# Side-chain changes in a minibinder against a DUF2442 domain-containing protein

The target was a DUF2442 domain-containing protein from Pseudomonadota.

Target sequence: MSHAIINIISVEKMEDYRLHFTFNDNKQQTIDFKAFLTNTRHPDIRRYLDPEKFAEYRIEYGELIWGDYELCFPIIDLYRNQLDHNVTQEAAA

Starting binder sequence: SKEVFPRFLRLYNYIYLNFLDDDSPVLSEEDRERLREFKEILDEFIEDFEELLEKGNLSPGQKFMIEKFIEEAKEMKEKIQEMLDRQ

Co-folded model of the target and the binder:
């Protein structure tokens, strides 16, 4: 049975553009953001290919964000490891 | 204010995980009423996001995220309506 609320409780930075998530139901996911960042044509999103900018992620209210919501992902996309399906398949604006 | 971002994300994830993650859920009348309420709340978020776009105090990244969230909210409203129509 799924939880009524899913939150990220920890994130570990792995090599390159990979983050390892633990959710409050103890599910774990390792997600590689490189394909998303390289395939997105929007320059304000591609700037996170800079390793120093990518490393500046944080967790607020159990959600993964960069900057002041300049890049963020619904938890369902992270939980399912589906960055391309729900948020990210658009051509650049 | 920017509080709309975390509030929207919490609602979006809640609706998806509890109602939309199942291919063909059986909906009680209570579930159907909650889904109708969620559609109204999603409309309120869309209005709030559109107001933020109008005010012009956004970075390009924030504008991109808001436009994506408006699209996601509208798609979620459509999914909710499809579920309500199946009965």
């Amino acid at each position: 049975m799924s939880h009524a609320i899913i939150n990220i409780i920890s994130v570990e930075k792995m090599e390159d553009y990979r983050l390892h998530f633990t959710f409050n139901d103890n599910k774990q996911q390792t997600i590689d953001f490189k394909a998303f960042l390289t395939n997105t044509r929007h320059p304000d999103i591609r700037r996170y290919l800079d390793p120093e900018k990518f490393a500046e992620y944080r967790i607020e209210y159990g959600e993964l964000i960069w900057g002041d919501y300049e890049l963020c992902f619904p938890i369902i996309d992270l939980y399912r490891n589906q960055l391309d399906h729900n948020v990210t398949q658009e051509a650049a604006a | 204010s920017k509080e709309v971002f975390p509030r929207f994300l919490r609602l979006y994830n809640y609706i998806y995980l509890n109602f939309l993650d199942d291919d063909s859920p059986v909906l009680s009348e209570e579930d159907r009423e909650r889904l109708r309420e969620f559609k109204e709340i999603l409309d309120e978020f869309i209005e709030d996001f559109e107001e933020l776009l109008e005010k012009g105090n956004l970075s390009p990244g924030q504008k991109f995220m808001i436009e994506k969230f408006i699209e996601e909210a509208k798609e979620m409203k459509e999914k909710i309506q499809e579920m309500l129509d199946r009965q």

All structures and outcomes described here were predicted by computation, and none has been tested experimentally.

## Helix 3 and the start of helix 1

The first variant changed the binder's Phe64 to Tyr, at a helix 3 position that rested against the target's His42 and Ile45. The calculation showed no clear preference, and the starting design remained the current lead. Tyrosine kept both contacts, suggesting that the ring mattered here and the added hydroxyl contributed little.

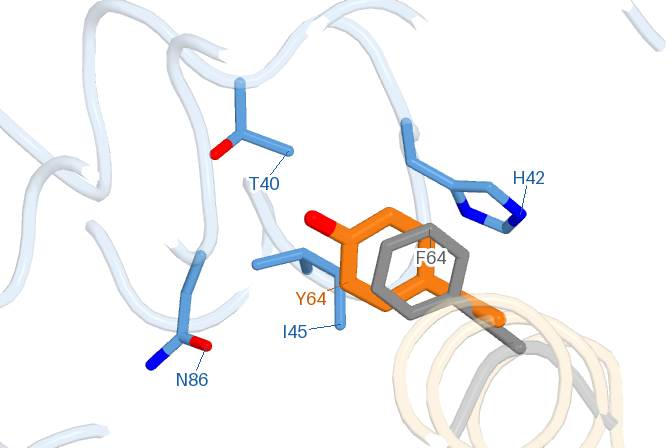
Phe64 to Tyr near the target's His42 and Ile45, with the old side chain in gray, the new one in orange and target residues in blue. In every panel, a dashed line is a polar contact in that particular model; the text counts only contacts that most of the models share.

Also in helix 3, Glu71 lay near the like charge of the target's Glu90 and was changed to Leu. The modelled interaction stayed about the same, and the change was not kept. Leucine made no lasting target contact, and the repulsion it removed had probably been minor.

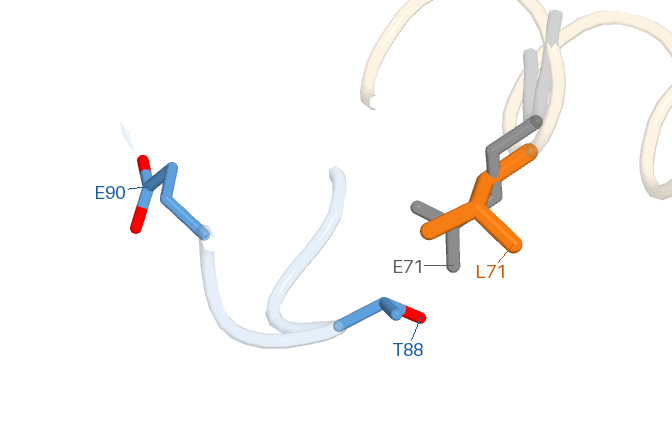
Glu71 to Leu, with the target's Thr88 and Glu90.

One variant combined Phe5 to Leu and Leu9 to Tyr in helix 1 with Phe64 to Ile and Lys68 to Arg in helix 3. On the target, Phe5 had touched Tyr69, Leu9 had touched Glu63 and Pro74, Phe64 had met His42 and Ile45, and Lys68 had reached Val87. The calculation strongly disfavored the set, which was discarded. The binder could no longer be placed reliably, so no new contacts could be read and no single change could be blamed.

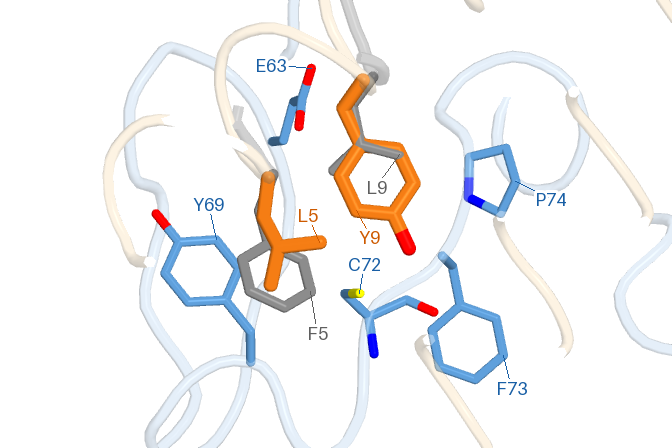
Leu9 to Tyr and Phe5 to Leu, with the target's Glu63, Tyr69, Cys72 and Pro74.

## The helix 1 face

Tyr16, which lay against the target's Ile76 and Arg80 and hydrogen-bonded to the latter, was changed to Arg. The modelled interaction became much stronger, and this variant became the current lead. Arginine kept the Ile76 contact while forming a salt bridge with the target's Asp77 and a hydrogen bond to its Gln82. The binder's Asn13 also settled against Ile76. Arginine's long aliphatic stem can cover a hydrophobic residue while its charged tip reaches polar partners, and these gains apparently outweighed the nearby positive charge of Arg80.

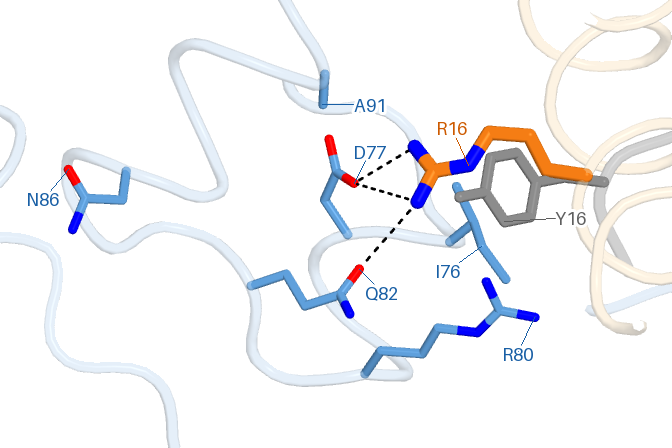
Tyr16 to Arg, with the target's Ile76, Asp77, Arg80 and Gln82.

Leu9, in contact with the target's Glu63 and Pro74, was next changed to Met. The calculation disfavored this variant, so leucine stayed. Methionine retained both neighbors and also reached the target's Tyr69 and Cys72, while the binder's Glu72 gained a hydrogen bond to the target's Asn86. These added contacts did not explain the result.

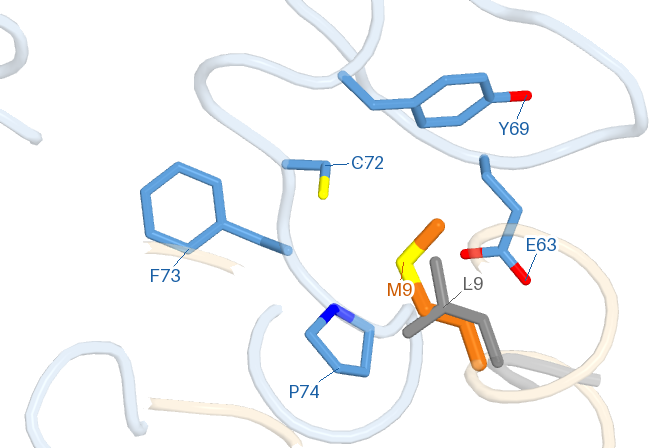
Leu9 to Met, with the target's Glu63, Tyr69, Cys72 and Pro74.

## The helix 3 face

Phe64 to Tyr was tried again, now alongside Arg16, with the phenylalanine still lying against the target's His42 and Ile45. The modelled interaction was essentially unchanged, and Phe64 was retained. Tyrosine again met the same residues, so the two rings appeared interchangeable.

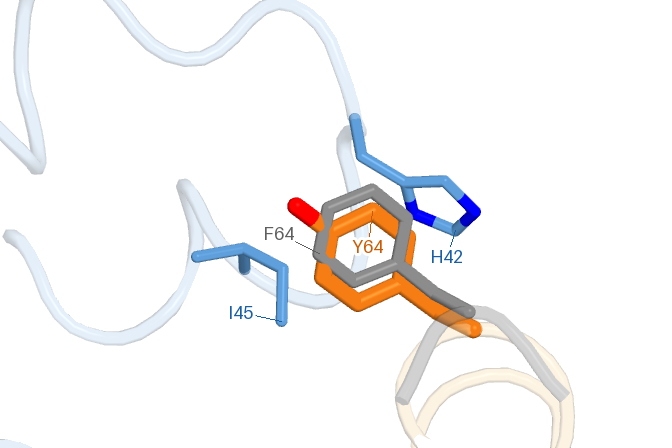
Phe64 to Tyr, with the target's His42 and Ile45.

The binder's Phe69, which covered the target's Cys72, was changed to His. This greatly weakened the modelled interaction and was rejected. Histidine only grazed Cys72, although the binder's Leu9 now touched it. A smaller, more polar ring was probably a poor cover for this nonpolar spot.

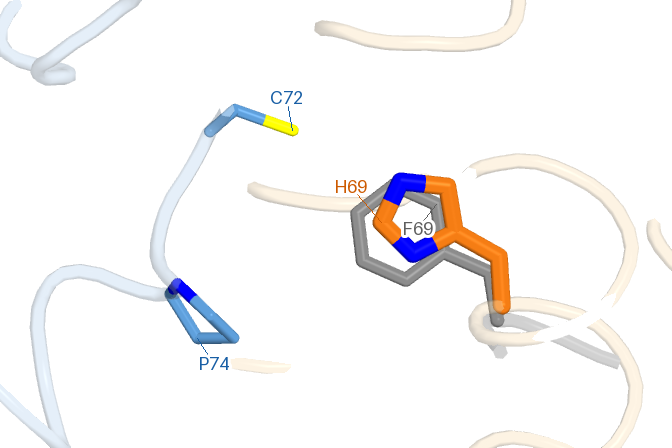
Phe69 to His, with the target's Cys72 and Pro74.

Met65 lay along the target strand formed by Glu70, Leu71 and Cys72, and was changed to Gln. The variant was heavily disfavored by the calculation and was dropped. Glutamine held no stable contact and the binder shifted, losing the hydrogen bond from its Asn13 to the target's Glu63 and the contact of its Pro60 with the target's Asp44. Because glutamine is similar in length but polar, methionine's hydrophobic character likely helped to anchor the pose.

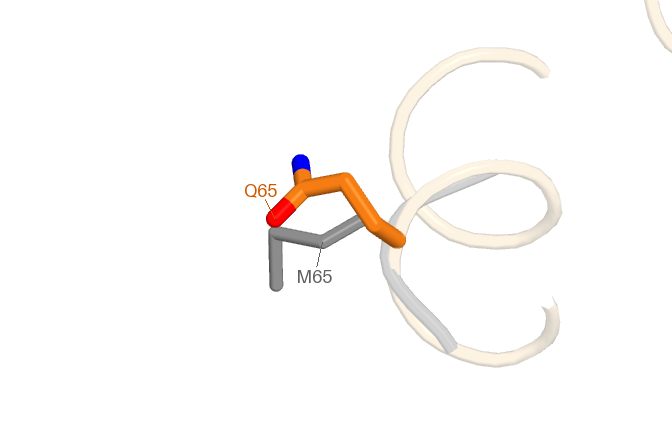
Met65 to Gln, with the earlier binder overlaid on the variant's pose and no target residue near enough to be drawn.

Another variant changed Phe64 to Lys, replacing the ring beside the target's His42 and Ile45. The modelled interaction was far weaker, and the current lead stood. Lysine touched His42 but not Ile45, and the binder's Ser59, Pro60 and Phe69 lost their respective contacts with the target's Glu70, Asp44 and Cys72. New hydrogen bonds from the binder's Gly61 backbone to the target's Asp44, and from Gln62 to the target's Asp68, did not compensate. A broad ring, as in Phe or Tyr, seemed to seat helix 3 better than a flexible charged chain.

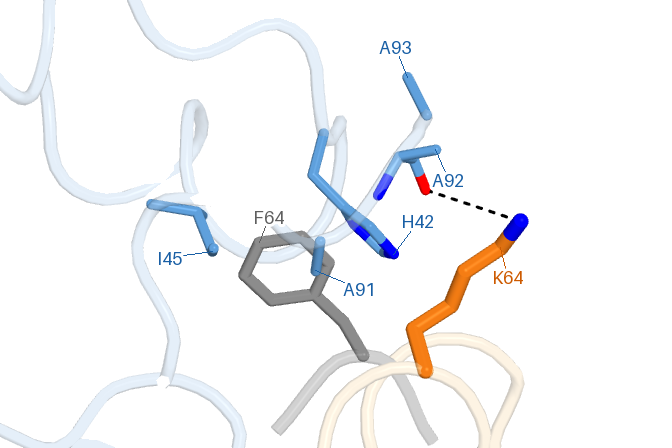
Phe64 to Lys, with the target's His42 and Ile45.

## Helix 1 and its neighbors

Tyr12, a helix 1 residue resting on the target's Pro74, was changed to Leu. The calculation disfavored this by a wide margin, and tyrosine was kept. Leucine found no consistent partner, and the binder's Asn13 no longer lay against the target's Ile76. Aromatic rings stack well on proline, and leucine probably lacked the reach and flat face to do the same job.

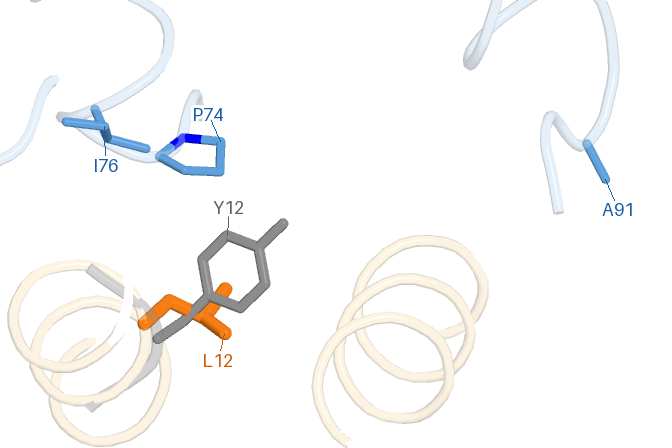
Tyr12 to Leu, with the target's Pro74 and Ile76.

Lys2 to Tyr, Pro6 to Gly and Asn13 to Gly in helix 1 were then combined with Phe69 to Tyr in helix 3. Lys2 had formed a salt bridge with the target's Asp68, while Pro6 and Phe69 had touched its Tyr69 and Cys72, respectively. Asn13 had lain against the target's Pro74, Ile75 and Ile76, hydrogen-bonding to Glu63 and to the backbone of both isoleucines.

The modelled interaction weakened sharply, and none of the changes was kept. The new helix 1 residues made only glancing contact. The binder's Tyr69 still covered the target's Cys72, but Met65 lost both that residue and Leu71. New contacts from the binder's Leu9 to Cys72, and from Arg10 to the target's Glu63 and Tyr61 backbone, were not enough. Lost polar bonds and glycine's tendency to destabilize helices were plausible causes, but the changes were not tested separately.

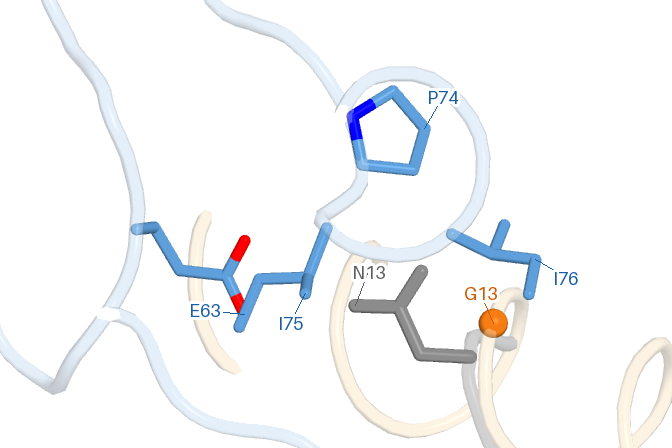
Asn13 to Gly, with the target's Glu63, Pro74, Ile75 and Ile76.

In helix 2, Arg34 only brushed the target's His3 and was changed to Met. The calculation was indifferent, leaving the current lead in place. Methionine made fuller contact with His3, and the binder's Asp21 came against the target's Arg80, but these peripheral contacts seemed to count for little.

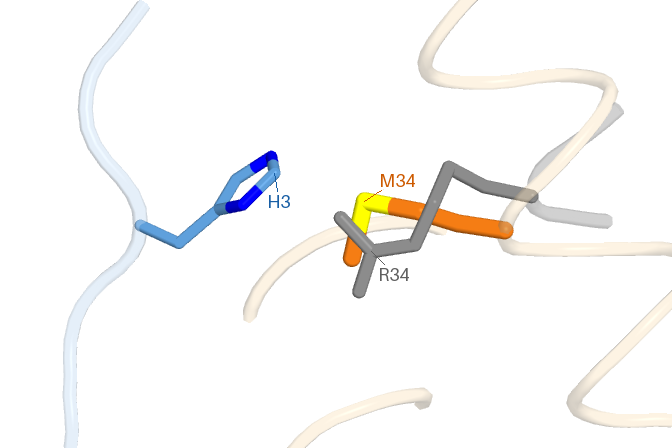
Arg34 to Met, with the target's His3.

A further variant joined Asn13 to Ser and Leu17 to Tyr in helix 1 with Phe64 to Tyr and Glu72 to Tyr in helix 3. Asn13 had bonded to the target's Glu63 and lain along its Pro74 to Ile76 segment, and Leu17 had touched its Ala4, Ile6 and Ile76. Phe64 had met the target's His42 and Ile45, whereas Glu72 had no regular partner.

The calculation favored this combination, which became the current lead. Ser13 gave up the target's Glu63 and Pro74 but preserved the Ile76 contact and the hydrogen bonds to the Ile75 and Ile76 backbone. Tyr17 lay against the target's Ile6 and Ile76, Tyr64 kept the phenylalanine's contacts, and Tyr72 reached the target's Pro74. The binder's Leu9 also gained the target's Tyr69 and Cys72. Wider nonpolar coverage may have helped, although the gain could not be assigned to any one change.

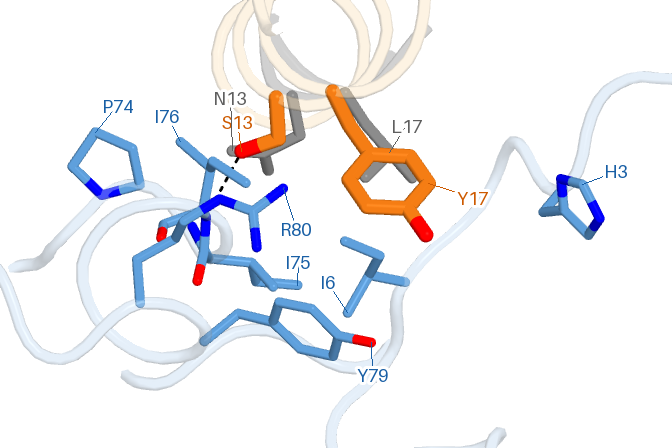
Leu17 to Tyr and Asn13 to Ser, with the target's Ile6, Ile75, Ile76, Tyr79 and Arg80.

Leu9 to Met was repeated in this background, where leucine touched the target's Glu63, Tyr69, Cys72 and Pro74. The modelled interaction grew stronger, and the variant took over as the current lead. Methionine had the same neighbors, but contacts shifted around it: the binder's Pro6 gained the target's Tyr61, and Phe69 gained the target's Pro74 as Tyr72 left it. Since the same change had been disfavored earlier, its value evidently depended on its surroundings. The smaller Ser13, one helical turn away, may have given methionine room.

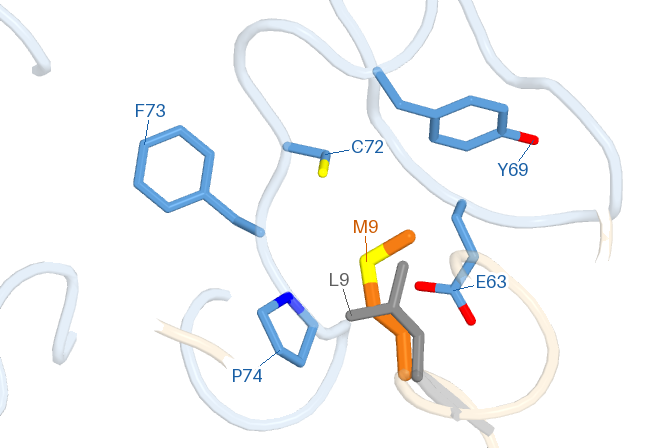
Leu9 to Met beside the target's Glu63, Tyr69, Cys72 and Pro74.

## The edges of the interface

Tyr17, which by now touched the target's Ala4, Ile6, Ile76, Tyr79 and Arg80, was changed back to Leu. This made no appreciable difference to the modelled interaction, and tyrosine stayed. Leucine kept Ala4, Ile6 and Ile76 but lost Tyr79 and Arg80, and the binder's Arg16 lay close to the like charge of Arg80. The hydrophobic contacts shared by both side chains therefore appeared sufficient.

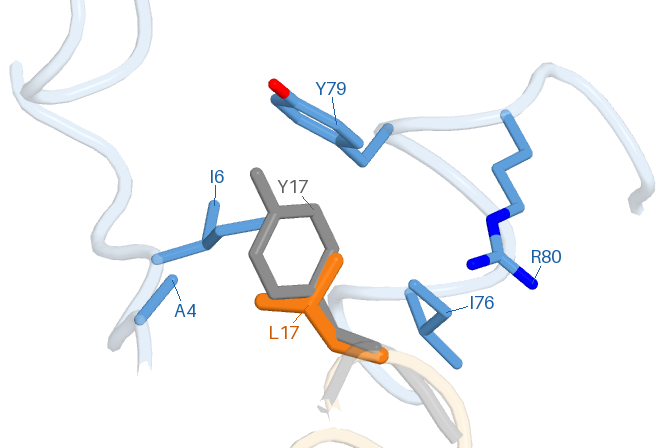
Tyr17 to Leu, with the target's Ala4, Ile6, Ile76, Tyr79 and Arg80.

Phe19, a helix 1 residue against the target's His3, was changed to Tyr. The variant was neither favored nor disfavored and was not adopted. The ring kept its contact, and the hydroxyl found no new target partner.

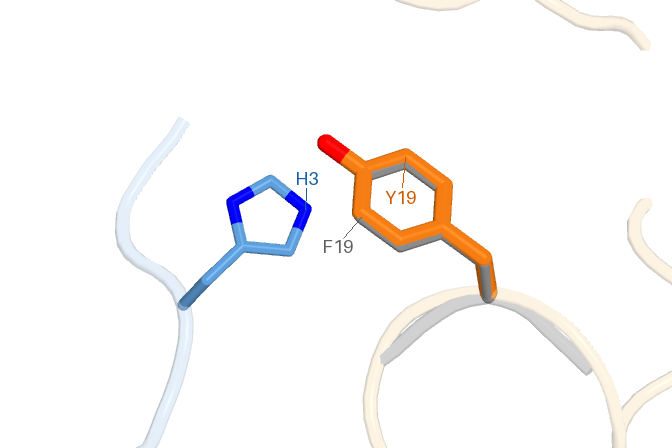
Phe19 to Tyr, with the target's His3.

Pro6 to Arg and Tyr14 to His in helix 1 were combined with Asp21 to Glu in the following loop and Gly61 to Asn in helix 3. On the target, Pro6 had touched Tyr61 and Tyr69, Tyr14 had touched His3 and Ile5, and Asp21 had formed a salt bridge with Arg80. Gly61 had only skimmed the target's Asp44, Tyr69 and Glu70.

The modelled interaction got weaker, and the set was not carried forward. Arg6 kept both tyrosine contacts, and Asn61 met the target's Asp44 and Glu70, hydrogen-bonding to the Asp44 backbone. However, His14 made only slight contact, Glu21 lost the salt bridge, and Tyr17 lost the target's Arg80. These losses may have outweighed the gains, though their individual effects were unresolved.

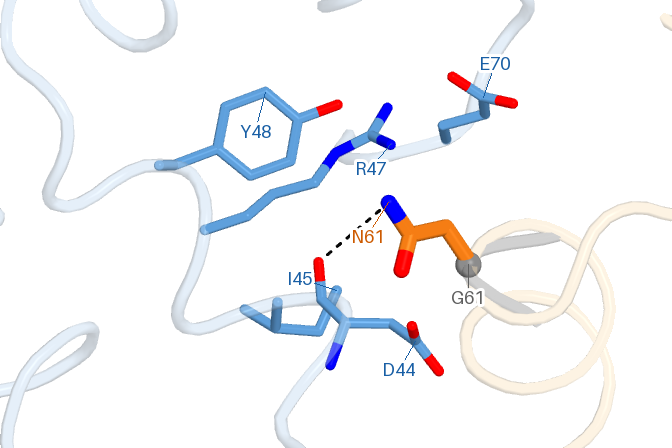
Gly61 to Asn, with the target's Asp44, Ile45 and Glu70.

Pro60, at the start of helix 3 against the target's Asp44, was changed to Asn. The modelled interaction remained comparable, and proline was retained. Asparagine scarcely reached Asp44, suggesting that this contact contributed little by itself.

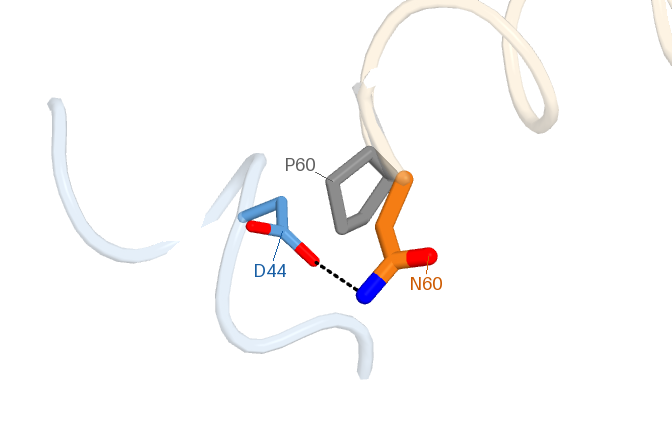
Pro60 to Asn, with the target's Asp44.

## What the target wants from a binder

The best design carried Leu9 to Met, Asn13 to Ser, Tyr16 to Arg, Leu17 to Tyr, Phe64 to Tyr and Glu72 to Tyr. Its interface was predicted with confidence, and its modelled interaction was much stronger than that of the starting design.

Final binder sequence: SKEVFPRFMRLYSYIRYNFLDDDSPVLSEEDRERLREFKEILDEFIEDFEELLEKGNLSPGQKYMIEKFIEYAKEMKEKIQEMLDRQ

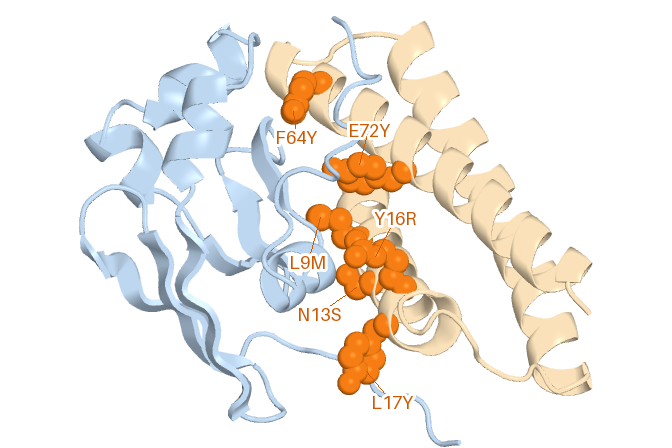
The whole final complex, with the target in pale blue, the binder in pale orange and side chains that differ from the start as orange spheres.

The predictions favored nonpolar coverage of the target's Glu70 to Ile76 stretch. On the binder, this meant Met65 along the strand, Phe69 over Cys72 and Pro74, and an aromatic ring at position 12 against Pro74. Position 64 suited either Phe or Tyr against the target's His42 and Ile45, and position 17 accepted Leu or Tyr against its Ile6 and Ile76. Methionine at position 9 was favored only after the surrounding residues had changed.

Among polar contacts, the calculation most clearly favored Arg16, which lay over the target's Ile76 and bonded to its Asp77 and Gln82. Both leading residues at position 13, Asn and Ser, hydrogen-bonded to the target's Ile75 and Ile76 backbone, suggesting that a small polar side chain belongs there.

The predictions argued against Lys at binder position 64, Gln at 65, His at 69 and Leu at 12, all of which gave up central nonpolar contact. The changes tried at peripheral positions 19, 34, 60 and 71 were tolerated but offered no predicted gain.